Student: The target is an ABM domain-containing protein from Chloroflexota, possibly just one domain of it. Where does our nanobody sit?

Target sequence: MPIYKTARFQVREDAIEIAKVAIETFVATVKAKEPKTLYYTSWQERDGPSRFLHHFAFEDEVAEQFHRETEWVQEFVSILYPTLVSDGVEFIDYIAVATTQR

Starting nanobody: QVQLQESGGGLVQPGGSLRLSCAASGSNSSKNPMGWYRQVPGKERELVATILSSGRTRFADSARGRFTISRGNAKNTVYLQMNNLKPEDTAVYYCWSFSGDKYMTGTWGQGTQVTVSS

In silico complex, binder last:
Amino acid sequence: MPIYKTARFQVREDAIEIAKVAIETFVATVKAKEPKTLYYTSWQERDGPSRFLHHFAFEDEVAEQFHRETEWVQEFVSILYPTLVSDGVEFIDYIAVATTQR
Amino acid sequence: QVQLQESGGGLVQPGGSLRLSCAASGSNSSKNPMGWYRQVPGKERELVATILSSGRTRFADSARGRFTISRGNAKNTVYLQMNNLKPEDTAVYYCWSFSGDKYMTGTWGQGTQVTVSS
């Protein structure tokens, strides 16, 4: 059963570019090294550029656990988490209802 | 349920050295990535050094060449060796740890003061 998740967070305004660079490197690594991560997309809010939404999915719980334990996740969170404003990252799990994607 | 306790801060003269310790309580903490961040009053916390589960390390430019980070043999302790200290290194130093469990939790210590002054 696929695992669908979002991660929502806000960085300090002086850390937006640092965060974007870290995100680009991280997502490229996920694409190259995680064949069981079905997709991983990062969006920046247009009108609130310090706020981000990651939308991602795993093939199953084993793929999700693998993702969490990789060195590139460790590298990414060590850069990202110190830049966050006080609420941290909000993770939410979803059940798929419908999609236009095949 | 990781808890972090820093120690080793204090007053030191310019050019001196200090060794900060961070003890993590909670099981298998030695496998978690850990690091040191510092904060000067009125400014944001900034990276000093991190060490990954693999032992790979990362340093801020201001620390590179002067500081080293290592894990103790007792898997739950991380050290920051700070050499050739300068007045601009004066800050509160915080230990940080990340859990790779489903909660993806970052945990901060209470901080230890480092003051570099003559």
């Amino acid at each position: 059963m696929p695992i669908y998740k979002t991660a929502r967070f806000q960085v300090r305004e002086d850390a937006i570019e640092i965060a974007k660079v870290a995100i680009e490197t991280f997502v490229a690594t996920v694409k190259a090294k995680e064949p069981k991560t079905l997709y991983y997309t990062s969006w920046q809010e247009r009108d609130g550029p310090s706020r981000f939404l990651h939308h991602f999915a795993f093939e199953d719980e084993v793929a999700e656990q693998f993702h969490r334990e990789t060195e590139w996740v460790q590298e990414f969170v060590s850069i990202l988490y110190p830049t966050l404003v006080s609420d941290g990252v909000e993770f939410i799990d979803y059940i798929a209802v419908a999609t236009t994607q095949r | 349920q990781v808890q972090l306790q820093e120690s080793g801060g204090g007053l030191v003269q310019p050019g001196g050295s200090l060794r900060l310790s961070c003890a993590a309580s909670g099981s298998n903490s030695s496998k978690n990535p850990m690091g040191w961040y510092r904060q000067v009053p009125g400014k944001e916390r900034e990276l000093v050094a991190t060490i990954l589960s693999s032992g790979r390390t990362r340093f801020a430019d201001s620390a590179r060449g002067r500081f080293t980070i290592s894990r103790g043999n007792a898997k739950n302790t991380v050290y920051l060796q700070m050499n050739n200290l300068k007045p601009e290194d004066t800050a509160v130093y915080y230990c940080w740890s990340f859990s790779g469990d489903k909660y993806m939790t970052g945990t901060w210590g209470q901080g230890t003061q480092v003051t570099v002054s003559s």

Tutor: Mainly on the target's helical stretch from R68 to P82, with F91 on a strand and R12 in a loop. Numbering is sequential along each chain, not an antibody scheme. All structures and effects here come from computer prediction, with no lab measurement.

Student: Each step mutates the incumbent, the best nanobody so far. What does T50→G do in CDR2?

Tutor: It ranks about the same. Threonine only grazes the target's S78 and glycine makes no lasting contact, so there seems little to lose.

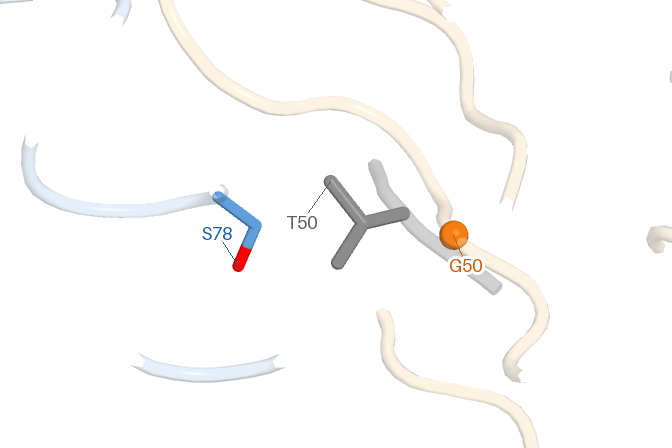
T50→G near the target's S78, with the old side chain gray, the new one orange and target residues blue. Throughout, dashed lines are the polar contacts of just the one model drawn; the text goes by what most predictions agree on, which may be fewer bonds.

Student: And L52→P/S53→T/R56→L, also in CDR2?

Tutor: That is predicted to bind far worse, with no reliable placement on the target. The original L52 and S53 hold the target's Q74, and R56 pairs with its E71. Leucine cannot form that salt bridge and proline may distort the loop, but the blame can't be divided.

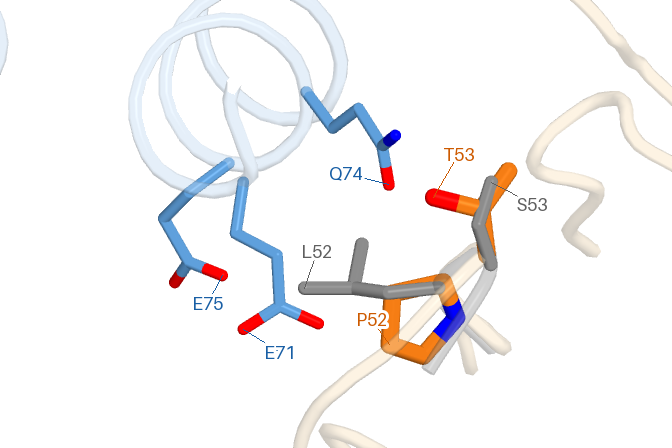
L52→P and S53→T laid onto the earlier pose, by the target's E71, Q74 and E75.

Student: What about S53→H/S54→T/R56→K?

Tutor: It ranks worse. Histidine and threonine still hydrogen-bond to the target's Q74 and E71, respectively, but serine's backbone bond to Q74 goes, and lysine hardly reaches E71. Keeping a positive charge evidently doesn't guarantee the salt bridge.

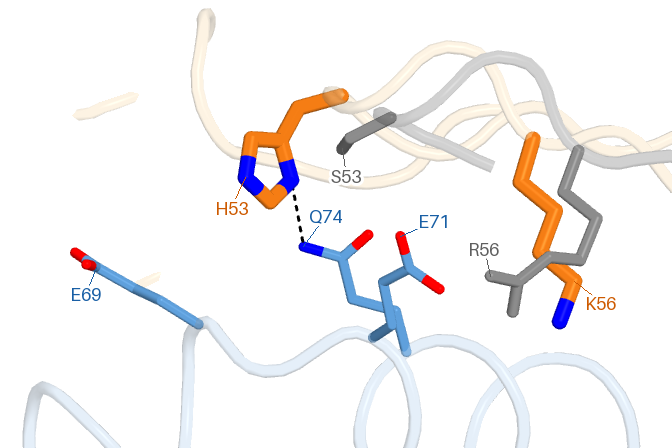
S53→H and R56→K with the target's E69, E71 and Q74.

Student: In CDR3, how does W96→Y/F98→Y/G106→H fare?

Tutor: It is expected to reduce affinity. W96 and F98 together cover the target's V73, V77, S78 and Y81, while the tyrosines keep little beyond V77. Histidine packs against Y81, but framework Y37 loses its bond to the target's S78 backbone. This largely hydrophobic patch may suit the less polar original rings.

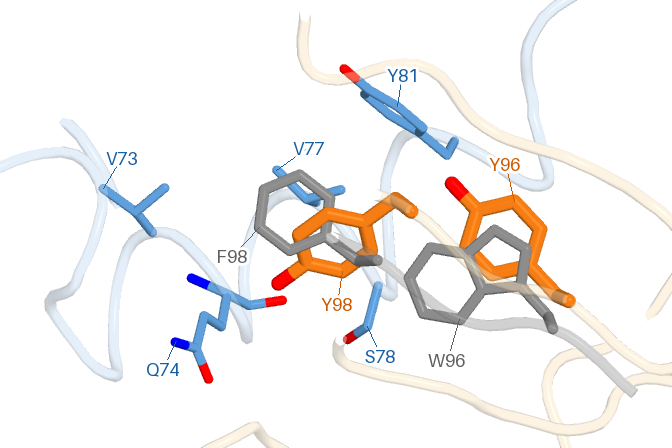
W96→Y and F98→Y with the target's V73, Q74, V77, S78 and Y81.

Student: Y103→F removes just a hydroxyl from CDR3. What happens?

Tutor: The variant ranks far worse and has no dependable pose. Y103 only brushes the target's F91, so its contacts don't explain this. The hydroxyl might support the loop's shape.

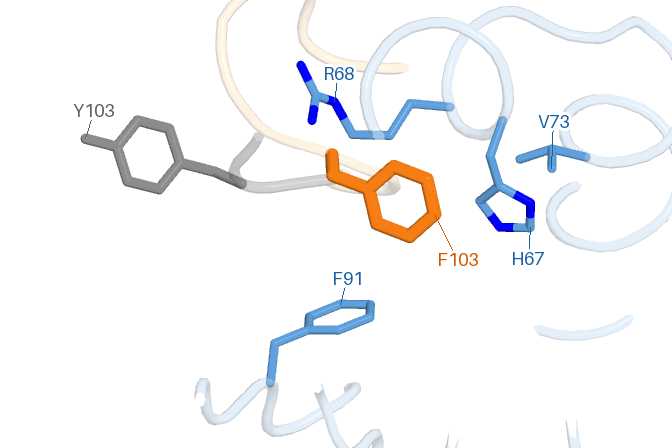
Y103→F laid onto the earlier pose, by the target's H67, R68, V73 and F91.

Student: How about S54→K/F98→Y/K102→Y?

Tutor: Predicted binding is worse. Y102 reaches the target's H67, R68, V73, Y81 and F91, where lysine only skimmed R68. But position 54 loses its bond to E71, position 98 leaves V73, and the nanobody's G100 and D101 lose their backbone bonds to R68. The gains apparently don't repay those losses.

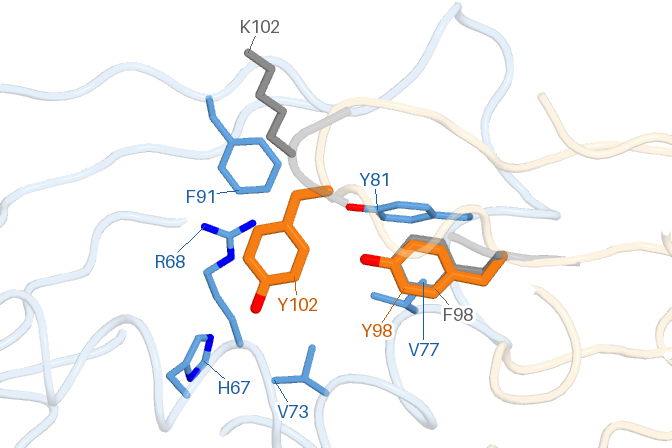
K102→Y and F98→Y, with the old binder laid onto the new pose, by the target's H67, R68, V73, V77, Y81 and F91.

Student: And S54→R/R56→K/F98→P?

Tutor: It is predicted to bind far worse, and its placement is uncertain. Both partners of the target's E71 change, and the ring covering V73, V77 and Y81 disappears. Any of these could matter.

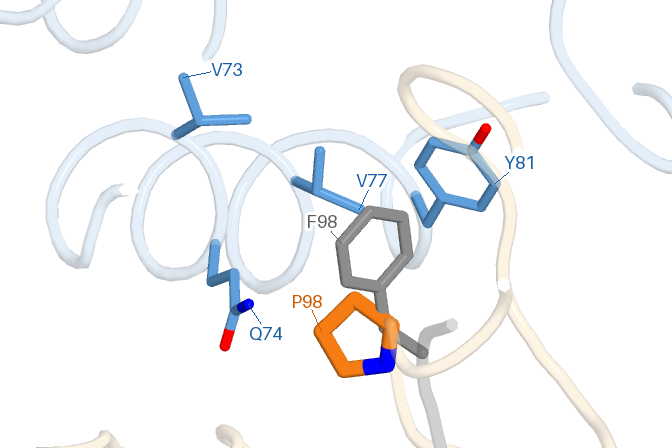
F98→P with the target's V73, Q74, V77 and Y81.

Student: What does L52→Y do alone?

Tutor: It ranks worse. Leucine rests against the target's Q74, but the tyrosine variant gives no trustworthy pose to compare. The larger ring may be hard to accommodate in this version of the nanobody.

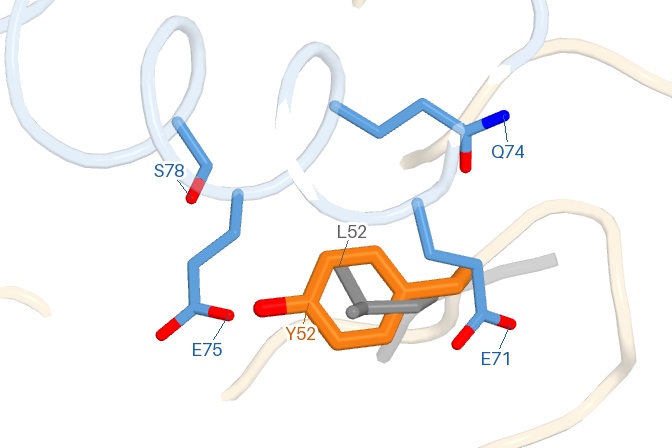
L52→Y with the target's E71, Q74, E75 and S78.

Student: And F98→V alone?

Tutor: That is expected to reduce affinity. Valine keeps the target's V77 and Y81 but misses V73, and the nanobody's G100, D101 and M104 all release R68. I infer that phenylalanine helps seat the whole loop.

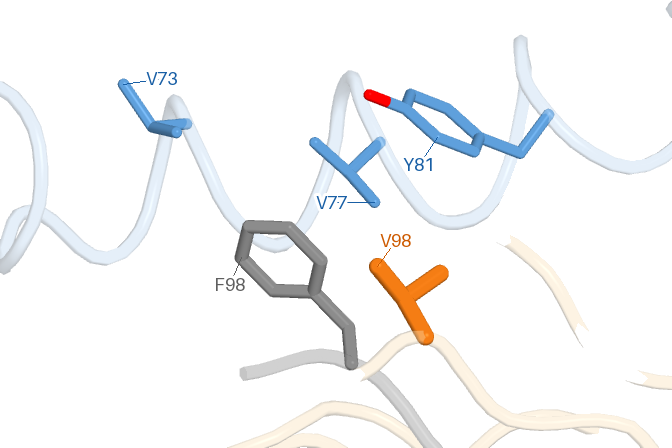
F98→V with the target's V73, V77 and Y81.

Student: What about G106→I in CDR3?

Tutor: The ranking hardly moves. Isoleucine packs on the target's Y81, which glycine scarcely meets, but W96 and F98 lose that residue and W96 also loses V77. It looks like an even trade.

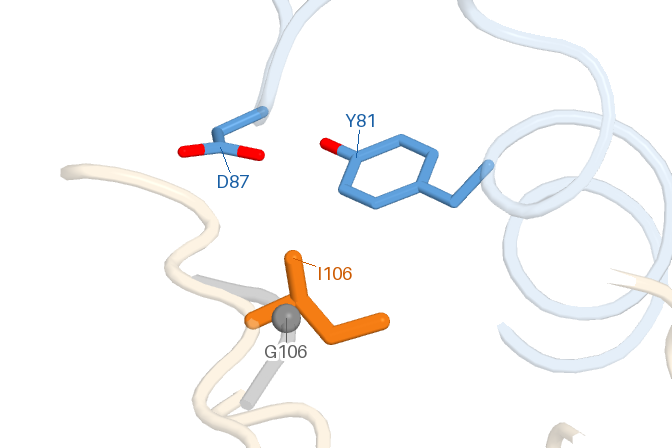
G106→I with the target's Y81 and D87.

Student: How does L52→F/G100→L/G106→A compare?

Tutor: Predicted binding is about unchanged. F52 adds the target's E75, L100 keeps the R68 backbone bond while reaching E69 and Q74, and A106 meets Y81. However, W96 and F98 give up some packing, which may cancel the gains.

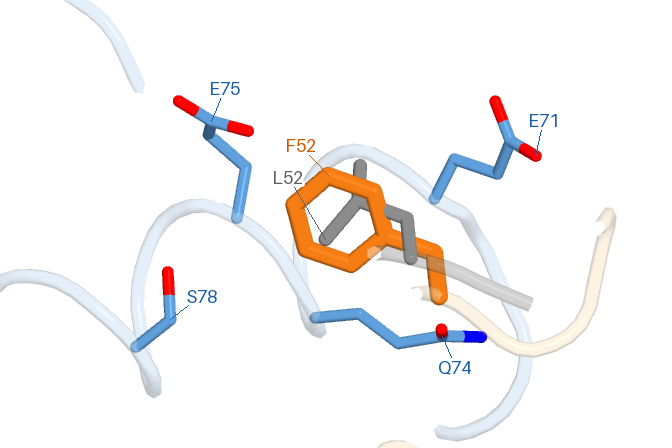
L52→F with the target's E71, Q74, E75 and S78.

Student: And R58→F in CDR2?

Tutor: It ranks level with the incumbent. Arginine's salt bridge to the target's E75 and its contact with I79 give way to a ring lying against E75. That salt bridge seems replaceable.

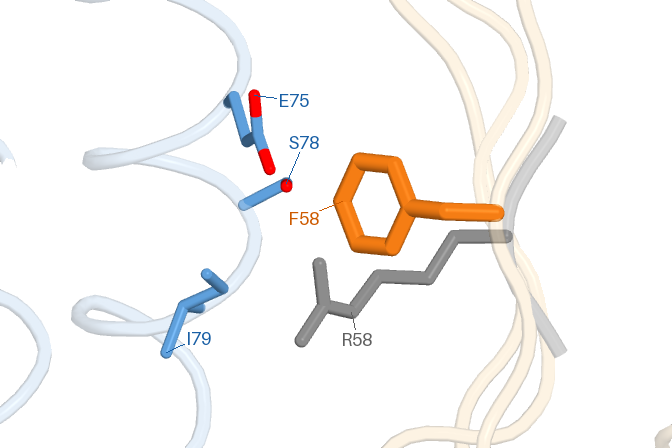
R58→F with the target's E75, S78 and I79.

Student: What does G106→Q do?

Tutor: It is predicted to bind better and becomes the incumbent. Glutamine packs on the target's Y81, which glycine only grazes, although W96 loses that contact. Isoleucine packs there too without benefit, so glutamine may help through its polar amide or by disturbing its neighbours less.

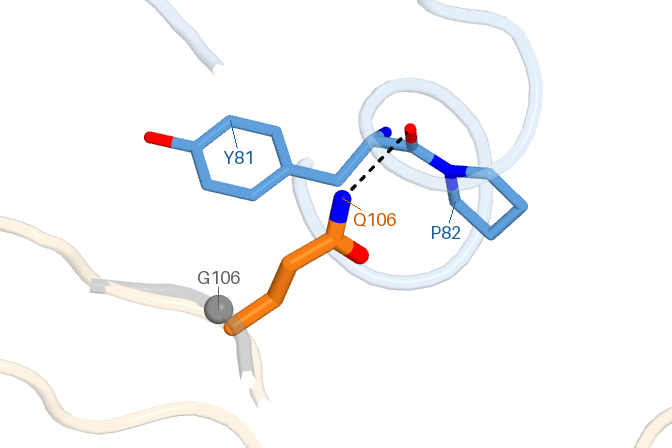
G106→Q with the target's Y81 and P82.

Student: With Q106 in place, what about K31→I/L52→F/G100→P?

Tutor: It ranks much the same. Position 31, in CDR1, has no stable contact before or after. F52 adds the target's E75, R56 gains a salt bridge to it, and P100 packs on R68 while keeping its backbone bond. D101 loses its own bond to R68, perhaps offsetting this.

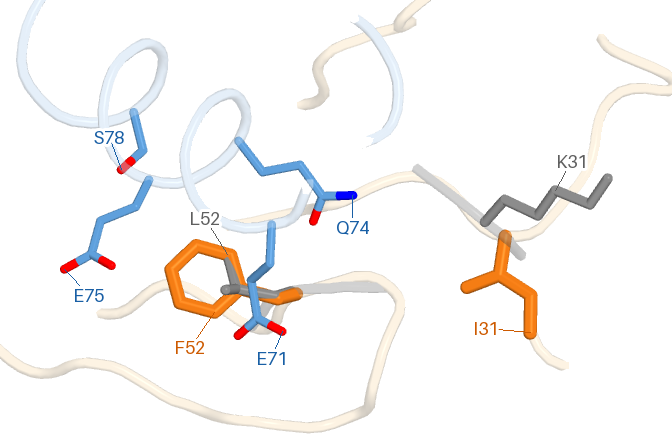
L52→F and K31→I with the target's E71, Q74, E75 and S78.

Student: And R58→V/G100→N/K102→N?

Tutor: Affinity is expected to fall. Both asparagines hydrogen-bond to the target's R68, but valine abandons the contacts R58 makes in this incumbent with E75, S78 and I79. Since phenylalanine is tolerated there, lost reach is a plausible cause, though it isn't isolated.

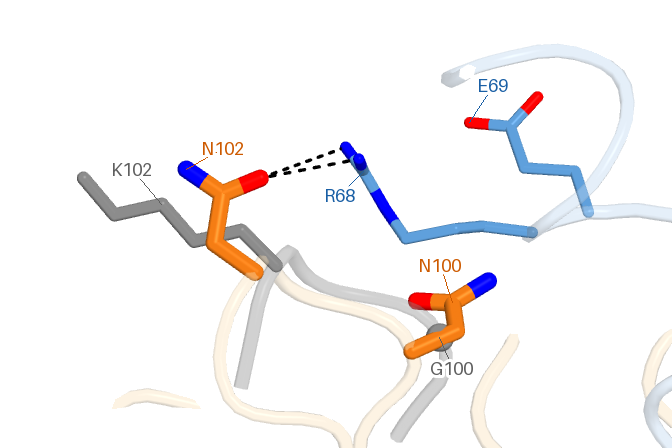
G100→N and K102→N with the target's R68 and E69.

Student: How does T50→V/L52→Y/G100→A fare?

Tutor: It is expected to enhance affinity, and all three mutations carry forward. V50 packs on the target's S78, which threonine only brushes. Y52 keeps leucine's contacts with E71 and Q74, adds E75 and hydrogen-bonds to S78. A100 adds packing to its R68 backbone bond, and R56 gains a salt bridge to E75, though D101 releases R68. L52→Y alone ranks worse in the starting design, so its value seems to depend on context, and no single mutation can take the credit.

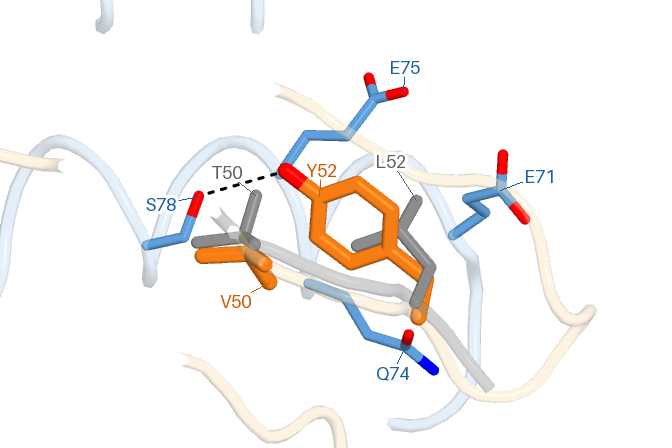
L52→Y and T50→V with the target's E71, Q74, E75 and S78.

Student: On that incumbent, what does S53→T do?

Tutor: There is no clear change in rank. Threonine preserves both hydrogen bonds to the target's Q74 and adds packing, while Y52 slips off E71. Either small hydroxyl side chain appears to serve.

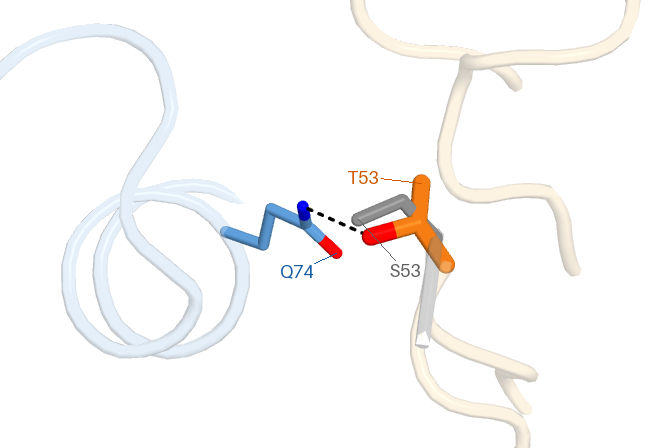
S53→T with the target's Q74.

Student: And M104→F in CDR3?

Tutor: It is predicted to bind far worse. The ring keeps methionine's packing on the target's R68 and F91 and adds V73 and Y81. Yet position 104's backbone bond to Y81 vanishes, as do Q106's bond to the Y81 backbone and F98's packing on Y81. A rigid ring probably crowds a space that flexible methionine fits.

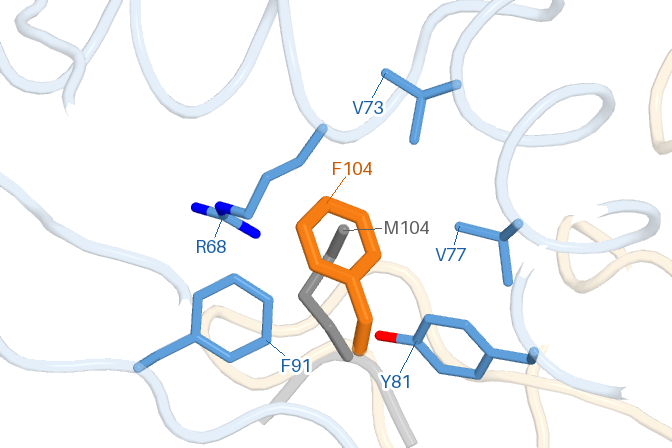
M104→F with the target's R68, V73, V77, Y81 and F91.

Student: What about Y52→R/S53→T/A100→S?

Tutor: It ranks worse. R52 forms a salt bridge with the target's E71 but lacks tyrosine's contacts with E75 and S78, and R56 loses its E75 bridge. S100 keeps the R68 backbone bond but shifts its packing to E69. S53→T is neutral alone, so suspicion falls on the other two.

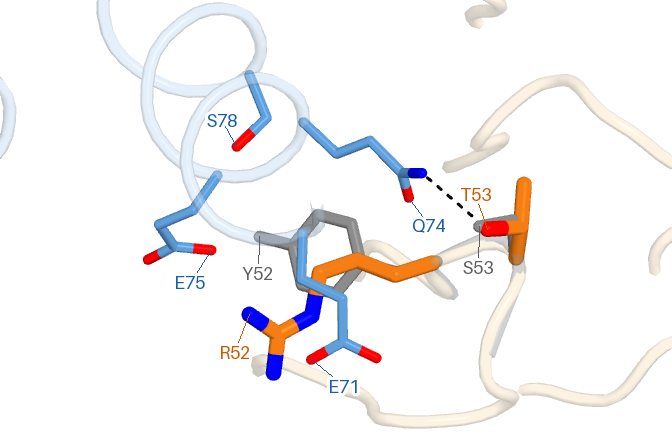
Y52→R and S53→T with the target's E71, Q74, E75 and S78.

Student: Which design is best overall?

Tutor: The one carrying T50→V/L52→Y/G100→A/G106→Q. It ranks far better than the start, with a confidently predicted interface.

Final nanobody: QVQLQESGGGLVQPGGSLRLSCAASGSNSSKNPMGWYRQVPGKERELVAVIYSSGRTRFADSARGRFTISRGNAKNTVYLQMNNLKPEDTAVYYCWSFSADKYMTQTWGQGTQVTVSS

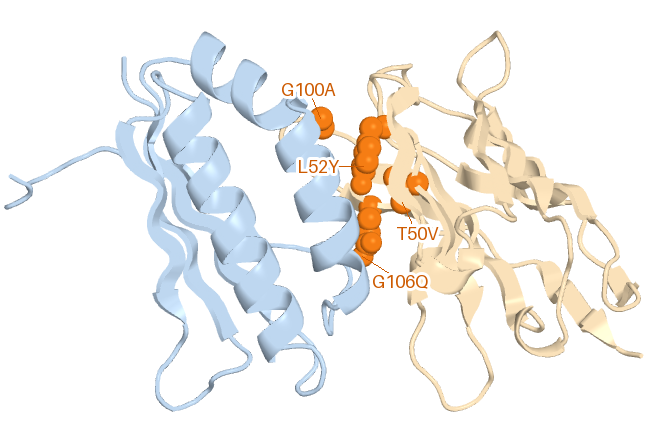
The final complex, with the target pale blue, the binder pale orange and side chains that differ from the start as orange spheres.

Student: So what does this target want from a binder?

Tutor: The predictions favor hydrophobic cover and well-placed hydrogen bonds along its helical stretch. In CDR3, they favor W96 and F98 over the target's V73, V77, S78 and Y81, flexible M104 against R68 and F91, and Q106 packing on Y81 and bonding to its backbone. Position 100 keeps a backbone bond to R68, with alanine in the best design.

In CDR2, they favor a small hydroxyl at 53 for the target's Q74, S54 for E71, and R56 bridging E71 and E75. V50 and Y52 meet S78 as part of a favored combination, and position 58 seems to prefer a large side chain. Framework Y37 and W108 rest on the target's P82, and E44 pairs with its R12, though none of these is varied.

They disfavor shrinking F98, putting phenylalanine at 104 and removing Y103's hydroxyl. Combinations that replace R56 or put long basic residues at 54 also rank worse. Above all, avoid gaining packing at the cost of the backbone hydrogen bonds that appear to seat CDR3.